This nanobody, numbered straight along its chain, binds a YopX protein domain-containing protein from Flavobacterium; the sequence shown may be one domain of it.

Target: MKYKDELVFIDNETGEKLIFNFNTWIEVIKGIIVKYTNKDSLEAEDLIMKRNFLMPETYNQVIFYSHDTEYHWAMLLVYGDNYWLNGINSDEPIDYLEWDQEYRKVNSLKEESFEFV

Starting design: EVQLVESGGGLVQAGESLRLSCAASGSTLSGYIVGWYRQPPGKQREGVAAISSIGRTKYAESVKGRFAISKANAKNTVYLQMNSLRPEDTAVYYCKVFTEPDAYWGQGTQVTVSS

Structure prediction before any mutation:
């Protein structure tokens, strides 16, 4: 599967510009699954492929992805709908920010998945 | 298709409060992101507040500490509590729901704040 970074969207209603680093977003979600759950890399890839994130065509579609964290999306993929009501915390772990920054650096990913310009 | 109806707007004095409601039909709001936007006279529509699928909130800097967004899933309704209103808050207020394939707007409700 091929995801792209540096996708540009403009909200026609407000004029807000957004850069979506889609490949970075997907790779960070995959990394979270491997780091913070009992799934391995192949299982994480399978979960992402089955979810079938479509290439966004509009600003609104990107906002739908952006309002919840990469951690939320990872937990949603592994544990399913309403996971936060069933004993799985939606808050990022204490070490998450440090792990996230290092993960992006080591894997040559963008520093941000969403850039509001 | 989701249909949204805003209510609760009106004419108030500076410093007063209003509570806007956005009632949804045609689909549940649980699992979706809902935002409040406003369009001041002669200006572009701007974001005011948003609530995520899991209840996390975000606010425009100009309204932080004065406005509070909330969601009542049992009533399929999102609220905007607006306190300490100022004349610059005068606008038509719209709710917007973001679903994965598309987004839907309400028709808007007028808020006018006189000095």
């Amino acid at each position: 599967m091929k995801y792209k970074d540096e996708l540009v969207f403009i909200d026609n209603e407000t004029g807000e510009k957004l850069i979506f680093n889609f490949n970075t977003w997907i790779e960070v979600i995959k990394g979270i699954i491997v780091k913070y759950t009992n799934k391995d890399s192949l299982e994480a890839e399978d979960l992402i492929m089955k979810r079938n994130f479509l290439m966004p065509e509009t600003y609104n579609q990107v906002i739908f992805y952006s309002h919840d964290t990469e951690y939320h999306w990872a937990m949603l993929l592994v544990y399913g709908d309403n996971y936060w009501l069933n004993g799985i915390n939606s808050d990022e772990p204490i070490d998450y920010l440090e792990w996230d920054q290092e993960y992006r650096k080591v894997n040559s990913l963008k520093e941000e998945s969403f850039e509001f310009v | 298709e989701v249909q949204l109806v805003e209510s609760g707007g009106g004419l108030v004095q500076a410093g007063e409060s209003l509570r806007l409601s956005c009632a949804a039909s045609g689909s549940t709001l649980s699992g979706y992101i809902v935002g409040w936007y406003r369009q001041p006279p002669g200006k572009q529509r701007e974001g005011v507040a948003a609530i995520s699928s899991i209840g996390r909130t975000k606010y425009a800097e100009s309204v932080k500490g004065r406005f509070a967004i909330s969601k009542a899933n049992a009533k399929n309704t999102v609220y905007l509590q607006m306190n300490s209103l100022r004349p610059e808050d005068t606008a038509v207020y719209y709710c917007k729901v973001f679903t994965e394939p598309d987004a839907y707007w309400g028709q808007g409700t007028q808020v006018t704040v006189s000095s």

All three CDRs of the starting design touch the target. In CDR1, Ile33 lies against the target's Phe64 and His67. In CDR2, Ala50 meets His67, Ser52 and Ser53 hydrogen-bond to Asp68, Ile54 rests on Trp84, and Arg56 pairs with Asp91 and hydrogen-bonds to the backbone of Ser90. In CDR3, Lys96 hydrogen-bonds to Asn60, Phe98 covers Asn60 and Ile63, and Glu100 forms a salt bridge with Arg51. The framework adds Arg45, paired with the target's Glu13. Structures and binding effects here are all computed, never measured.

### Candidate 1: S53L and F98L

Problem: Two replacements enter the starting design, one in CDR2 and one in CDR3. Judge the S53L and F98L variant: does binding to the target drop?

Solution: Yes, it is predicted to drop. Ser53 hydrogen-bonds to target Asp68, while Leu53 only grazes Asp68, His72 and Trp84. Leu98 still covers Asn60 and Ile63. Perhaps an oily side chain is a poor partner for charged Asp68, though the pair is not separated. The starting design remains the current lead.

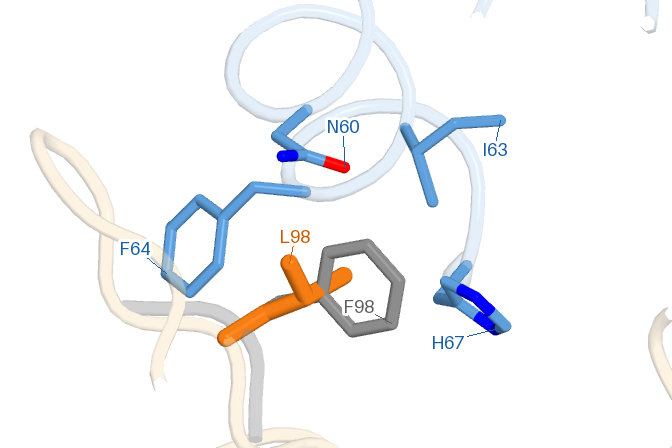
Close-up of F98L, with the old side chain gray, the new one orange, and target residues Asn60, Ile63, Phe64 and His67 blue. The close-ups each come from a single predicted structure, whose polar contacts are dashed; the text counts only contacts that most of the models share.

### Candidate 2: I54Y

Problem: Ile54, in CDR2, rests on target Trp84. May I ask you to tell me whether the I54Y variant binds the target less or more avidly than the current lead?

Solution: Far less avidly, by prediction. The model finds no dependable placement for Tyr54, so there are no new contacts to compare. The larger, more polar ring may not suit the space Ile54 fills. The current lead stays.

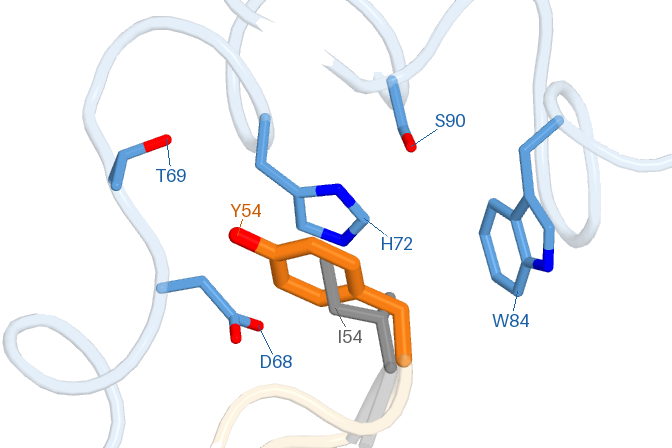
Close-up of I54Y near target residues Asp68, Thr69, His72, Trp84 and Ser90.

### Candidate 3: T28D, I33L, F98W and A103S

Problem: Two replacements fall in CDR1 and two in CDR3. For binding to the target, is the T28D, I33L, F98W and A103S variant an upgrade or a downgrade?

Solution: A large downgrade, the prediction says. Residue 28 has no steady target contact before or after. Leu33 keeps His67 but loses Phe64. Trp98 and Ser103 keep their neighbors and each add a hydrogen bond to Asn60. These contacts don't account for so large a fall, and no single replacement can be blamed. The current lead stays.

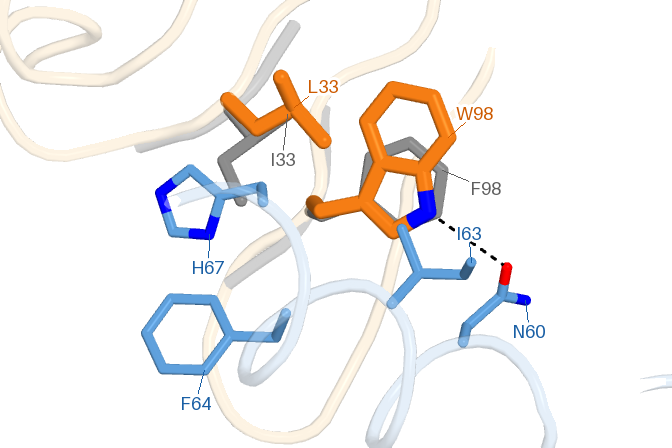
Close-up of F98W and I33L beside target residues Asn60, Ile63, Phe64 and His67.

### Candidate 4: A50T and F98V

Problem: Ala50 in CDR2 touches target His67; Phe98 in CDR3 covers Asn60 and Ile63. Tell me whether A50T with F98V leaves the binder binding the target better or worse than the current lead.

Solution: Worse, as modelled. Thr50 loses His67. Val98 keeps its two neighbors and reaches Phe64, but nearby Glu100 loses its hydrogen bond to Tyr65, and Pro101 its backbone hydrogen bond to Gln61. The lost polar contacts may outweigh the gain, whichever replacement causes them. The current lead stays.

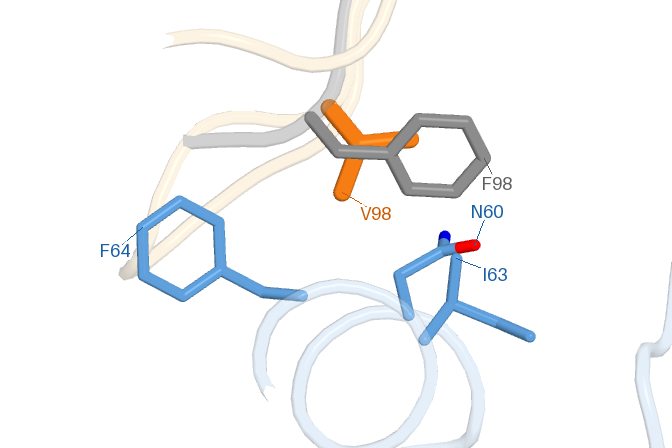
Close-up of F98V with target residues Asn60, Ile63 and Phe64.

### Candidate 5: I33V, S53Y, K58F and P101E

Problem: One replacement is in CDR1, two are in CDR2 and one is in CDR3. Judge the I33V, S53Y, K58F and P101E variant: does binding to the target drop?

Solution: No, it is predicted to climb. Val33 keeps Phe64 and His67. Tyr53 lies against His72, Leu76 and Trp84, and hydrogen-bonds to Asp81 and, through its backbone, to Asp68. Phe58 gains His67, which Lys58 does not steadily touch. Glu101 only skims Leu54 and Gln61, and Arg56 loses its salt bridge with Asp91. Added aromatic contact may help, but the credit is shared. All four replacements carry forward in the new current lead.

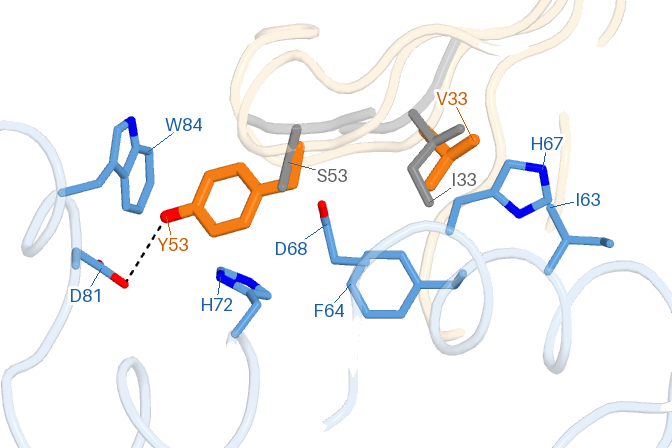
Close-up of S53Y and I33V around target residues Ile63, Phe64, His67, Asp68, His72, Asp81 and Trp84.

### Candidate 6: S52G and A103T

Problem: Ser52 in CDR2 lies on target His67 and hydrogen-bonds to Asp68; Ala103 in CDR3 touches Asn60. May I ask you to tell me whether the S52G and A103T variant binds the target less or more avidly than the current lead?

Solution: Far less avidly, according to the model. Gly52 has no side chain to hold Asp68 and only brushes both neighbors, a likely part of the loss. Ile54 also comes away from Asp68, while Thr103 keeps Asn60. The two replacements are not separated. The current lead stays.

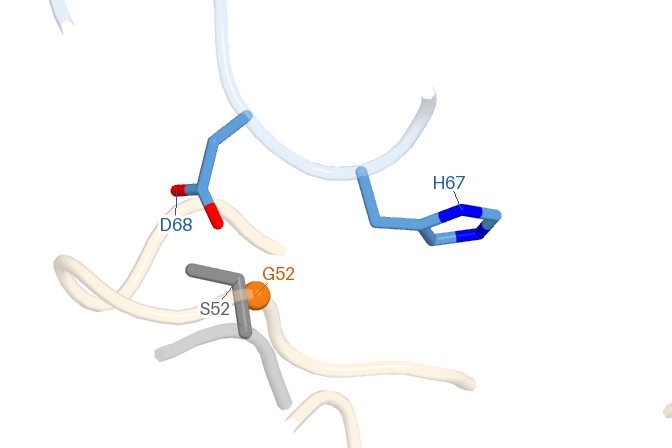
Close-up of S52G facing target residues His67 and Asp68.

### Candidate 7: Y32V, V33W, F58N and T99Y

Problem: Tyr32 and Thr99 make only glancing target contacts; Val33 rests on Phe64 and His67, and Phe58 on His67. For binding to the target, is the Y32V, V33W, F58N and T99Y variant an upgrade or a downgrade?

Solution: A steep downgrade is expected. No reliable placement emerges, so contacts cannot say which replacement does the harm. Bulky Trp33 may crowd a spot that holds a small Val. The current lead stays.

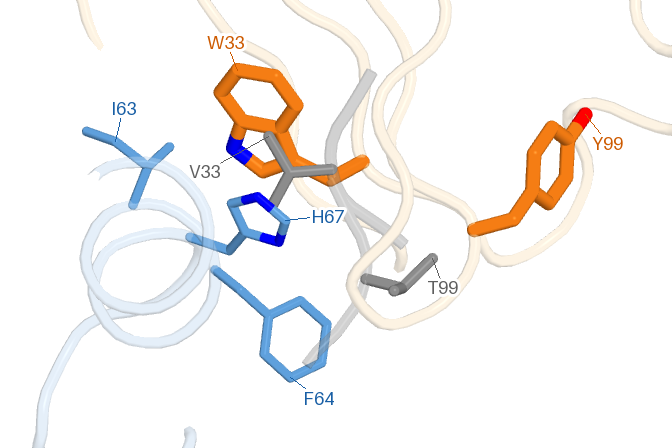
Close-up of V33W and T99Y near target residues Ile63, Phe64 and His67.

### Candidate 8: G31N, F58A, F98Y and E101L

Problem: The replacements span CDR1, CDR2 and, twice, CDR3. Tell me whether G31N, F58A, F98Y and E101L together leave the binder binding the target better or worse than the current lead.

Solution: Much worse, by prediction. Asn31 still only grazes Phe64, and Tyr98 keeps Asn60 and Ile63. Leu101 gains Leu54. Ala58, however, is too small to keep Phe58's hold on His67, a plausible share of the loss. Framework residues Tyr37 and Gln44 also leave Thr14. The current lead stays.

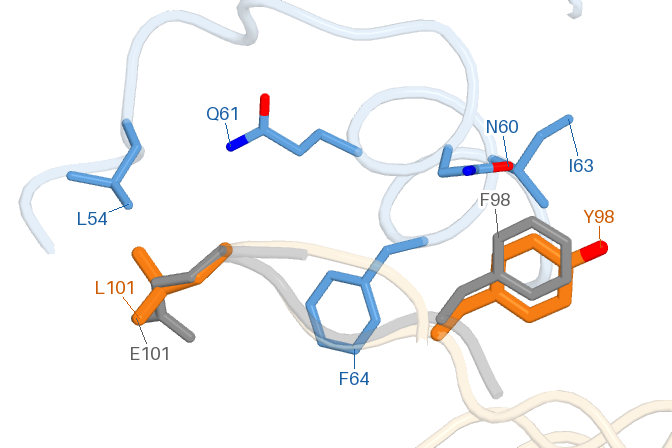
Close-up of F98Y and E101L with target residues Leu54, Asn60, Gln61, Ile63 and Phe64.

### Candidate 9: Y53S, F98Y, T99I and E101V

Problem: One replacement returns CDR2 position 53 to Ser, and three alter CDR3. Judge the Y53S, F98Y, T99I and E101V variant: does binding to the target drop?

Solution: Yes, sharply, in the model's estimate. Tyr53 touches His72, Leu76 and Trp84 and hydrogen-bonds to Asp68 and Asp81, but the variant has no trustworthy placement to set against this. The contacts therefore leave the cause open. The current lead stays.

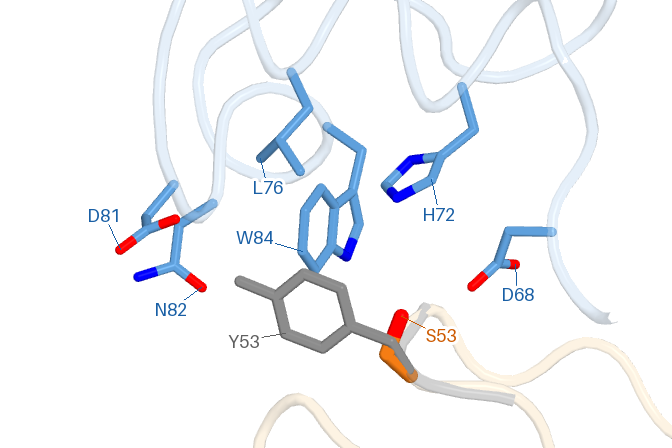
Close-up of Y53S, laid onto the earlier design's pose, near target residues Asp68, His72, Leu76, Asp81, Asn82 and Trp84.

### Candidate 10: Y53G

Problem: Position 53 in CDR2 changes alone, from a large aromatic residue to one with no side chain. May I ask you to tell me whether the Y53G variant binds the target less or more avidly than the current lead?

Solution: More avidly, by prediction. Gly53 gives up His72, Leu76, Trp84 and Asp81, keeping only the backbone hydrogen bond to Asp68. Val33 gains Ile63. The contact list does not explain the gain; Tyr53's many contacts may simply be worth less than they look. Y53G carries forward in the new current lead.

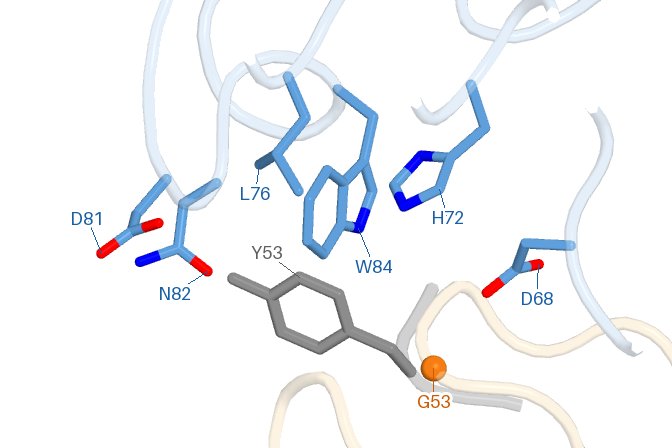
Close-up of Y53G by target residues Asp68, His72, Leu76, Asp81, Asn82 and Trp84.

### Candidate 11: F58W

Problem: Phe58 in CDR2 lies against target His67, and a larger aromatic takes its place. For binding to the target, is the F58W variant an upgrade or a downgrade?

Solution: A large downgrade, as computed. Trp58 has no steady target contact, and Val33 loses Ile63, though Phe98 gains Phe64. Since Trp is also aromatic, its extra size is the likelier problem. The current lead stays.

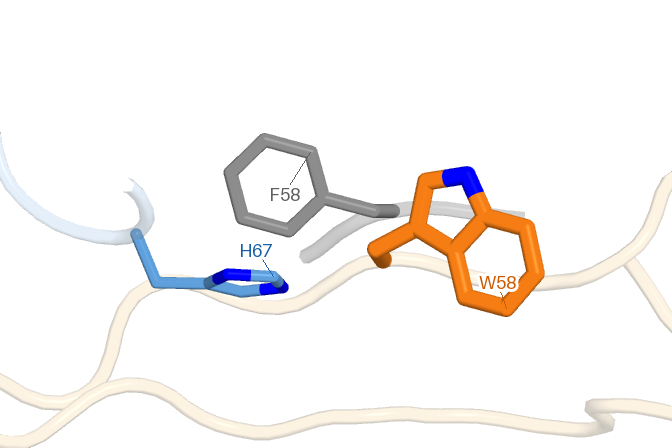
Close-up of F58W beside target residue His67.

### Candidate 12: G31P and Y32N

Problem: Two neighbors in CDR1 change: Gly31 grazes target Phe64, and Tyr32 rests on it. Tell me whether G31P with Y32N leaves the binder binding the target better or worse than the current lead.

Solution: Better, the model predicts. Pro31 and Asn32 both only skim Phe64, so the gain doesn't come from direct contact there. Elsewhere, Arg56 hydrogen-bonds to the backbone of His67, and the backbone hydrogen bond to Gln61 passes from Glu100 to Glu101. The contacts explain little, and the credit is shared. Both replacements carry forward in the new current lead.

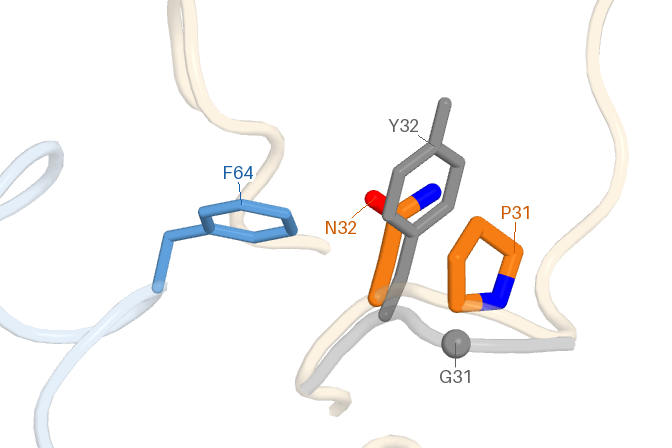
Close-up of Y32N and G31P at target residue Phe64.

### Candidate 13: V33K and A103L

Problem: Val33 in CDR1 lies among target Ile63, Phe64 and His67; Ala103 in CDR3 touches Asn60. Judge the V33K and A103L variant: does binding to the target drop?

Solution: Yes, by a wide margin in the prediction. Neither new side chain can be placed dependably. A charged Lys probably sits badly against oily Ile63 and Phe64, but A103L may contribute too. The current lead stays.

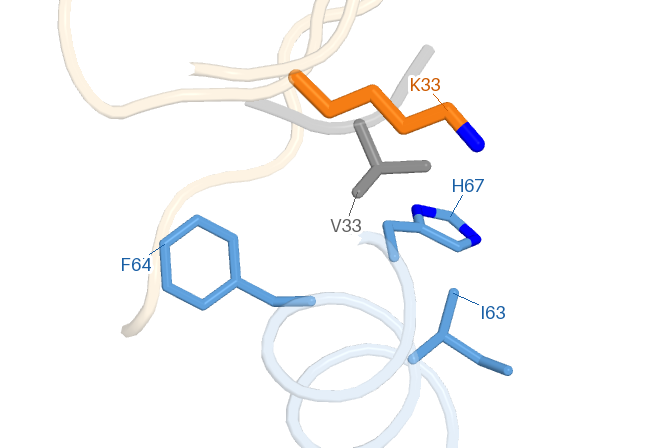
Close-up of V33K near target residues Ile63, Phe64 and His67.

### Candidate 14: F58L and F98L

Problem: Two Phe residues, one in CDR2 and one in CDR3, both become Leu. May I ask you to tell me whether the F58L and F98L variant binds the target less or more avidly than the current lead?

Solution: Far less avidly, it is predicted. Leu58 merely skims His67, perhaps because it lacks Phe's broad ring. Leu98 keeps Asn60 and Ile63. Val33 loses Ile63, Gln44 its hydrogen bond to the backbone of Glu13, and Gly53 its backbone hydrogen bond to Asp68. The two replacements are not separated. The current lead stays.

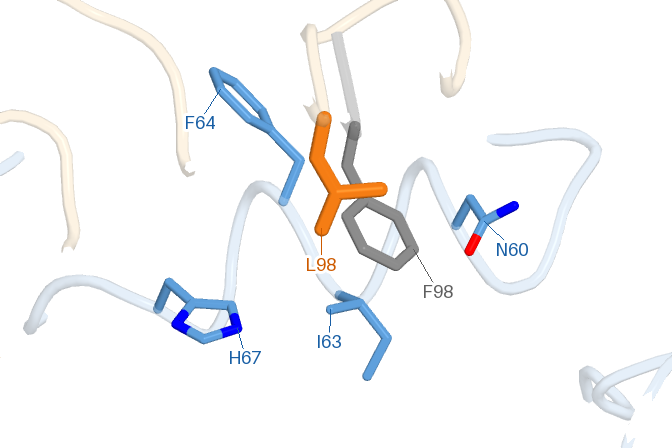
Close-up of F98L by target residues Asn60, Ile63, Phe64 and His67.

### Candidate 15: E100F

Problem: Glu100 in CDR3 forms a salt bridge with target Arg51, hydrogen-bonds to Tyr65, and touches Leu54, Phe64 and Tyr65. For binding to the target, is the E100F variant an upgrade or a downgrade?

Solution: A severe downgrade, by prediction. Phe100 keeps all three neighbors, adds Gln61 and makes a backbone hydrogen bond to it, while Glu101 loses its own. What vanishes is the bond to Tyr65 and the salt bridge. Lost charge pairing with Arg51 is the likely reason. The current lead stays.

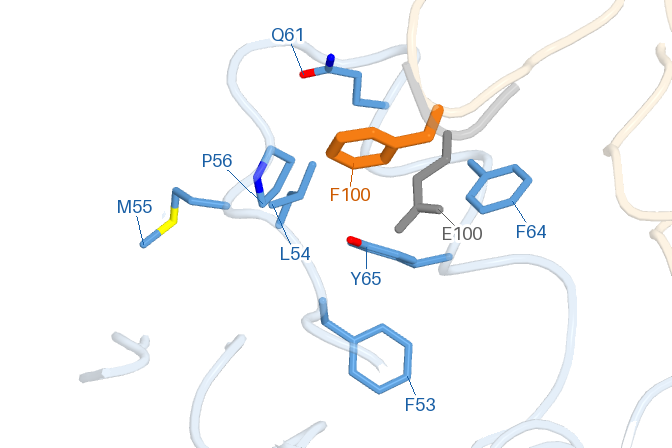
Close-up of E100F amid target residues Phe53, Leu54, Met55, Pro56, Gln61, Phe64 and Tyr65.

### Candidate 16: G53P, F58V, E100L and E101L

Problem: Two replacements fall in CDR2, and two remove neighboring acids from CDR3. Tell me whether G53P, F58V, E100L and E101L together leave the binder binding the target better or worse than the current lead.

Solution: Far worse, as modelled. No placement is dependable enough to compare contacts. Uncharged Leu100 cannot pair with Arg51, which likely hurts, but the other three replacements may matter as well. The current lead stays.

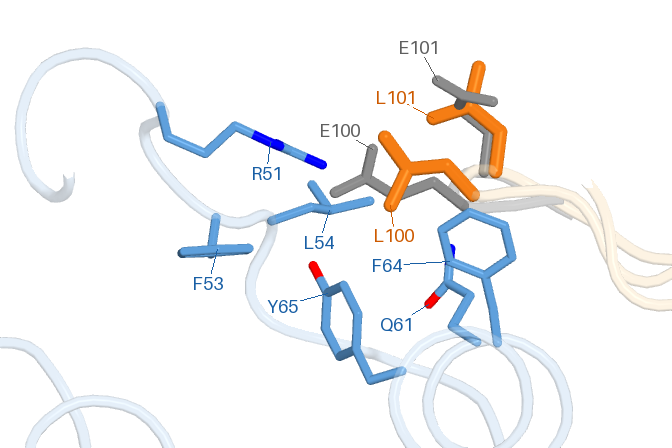
Close-up of E100L and E101L with target residues Arg51, Phe53, Leu54, Gln61, Phe64 and Tyr65.

### Candidate 17: N32P, S52T, F58I and F98Y

Problem: One replacement is in CDR1, two are in CDR2 and one is in CDR3. Judge the N32P, S52T, F58I and F98Y variant: does binding to the target drop?

Solution: Yes, heavily, the prediction says. Pro32 grazes Phe64 as Asn32 does. Thr52 keeps His67 and Asp68, and Tyr98 adds Phe64 to its neighbors. Ile58, lacking an aromatic ring, only brushes His67, a possible factor. Val33 loses Ile63, Tyr37 loses Thr14, and Gln44 loses its bond to Glu13's backbone, despite new hydrogen bonds from Glu100 and Trp105. The current lead stays.

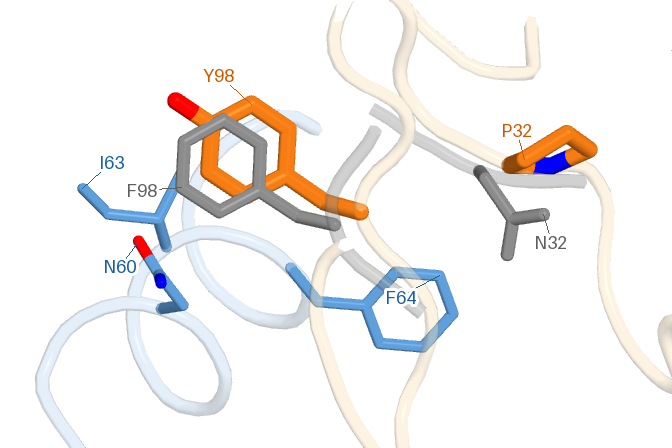
Close-up of F98Y and N32P around target residues Asn60, Ile63 and Phe64.

### Candidate 18: N32A

Problem: Asn32 in CDR1 only grazes target Phe64, and here it changes alone. May I ask you to tell me whether the N32A variant binds the target less or more avidly than the current lead?

Solution: Less avidly, by prediction. Ala32 grazes Phe64 just as Asn32 does. The changes lie in CDR3: Glu100 leaves Leu54, and Glu101 loses its backbone hydrogen bond to Gln61. Losing a polar side chain may disturb that loop indirectly, though the contacts do not prove it. The current lead stays.

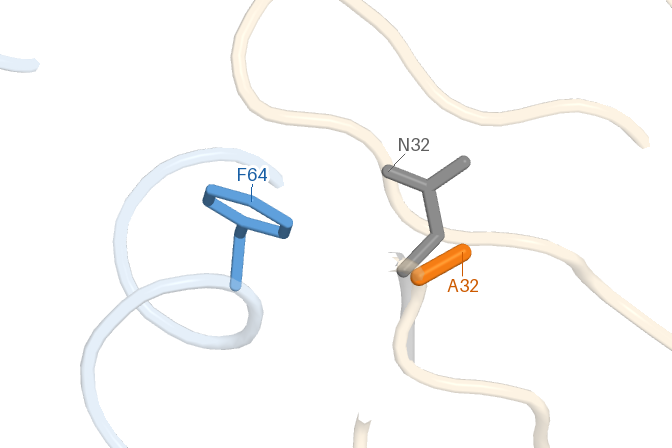
Close-up of N32A at target residue Phe64.

### What this target wants

The best design overall is the lead formed with G31P and Y32N, which also carries I33V, S53G, K58F and P101E relative to the start. Its predicted binding is far better than the starting design's.

Final design: EVQLVESGGGLVQAGESLRLSCAASGSTLSPNVVGWYRQPPGKQREGVAAISGIGRTFYAESVKGRFAISKANAKNTVYLQMNSLRPEDTAVYYCKVFTEEDAYWGQGTQVTVSS

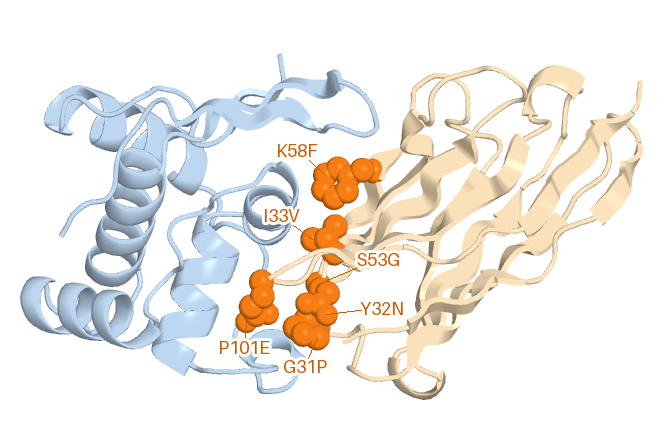
The whole final complex, with the target pale blue, the binder pale orange, and the side chains that differ from the start shown as orange spheres.

The predictions favor an acid at position 100, facing the target's Arg51 and Tyr65; Phe there fails on its own, even with its oily contacts intact. They favor Phe at 58, against His67: Trp alone does badly, and smaller or polar choices fail too, though only in combinations. Ile54 should stay, since Tyr alone costs a great deal.

Position 53 favors Gly over Tyr, a reminder that more contacts need not mean stronger predicted binding. At 32, Asn beats Ala, even though neither does more than graze the target.

Other lessons are less certain because the edits came together. Val suits position 33, beside Ile63, Phe64 and His67, while Leu, Trp and Lys appear only in losing sets. Every set that replaces Phe98 loses, even when its contacts with Asn60 and Ile63 survive. Ser52 and a small Ala103 also look worth keeping, as does Glu101. Arg45, paired with the target's Glu13, is never varied, so its importance remains untested.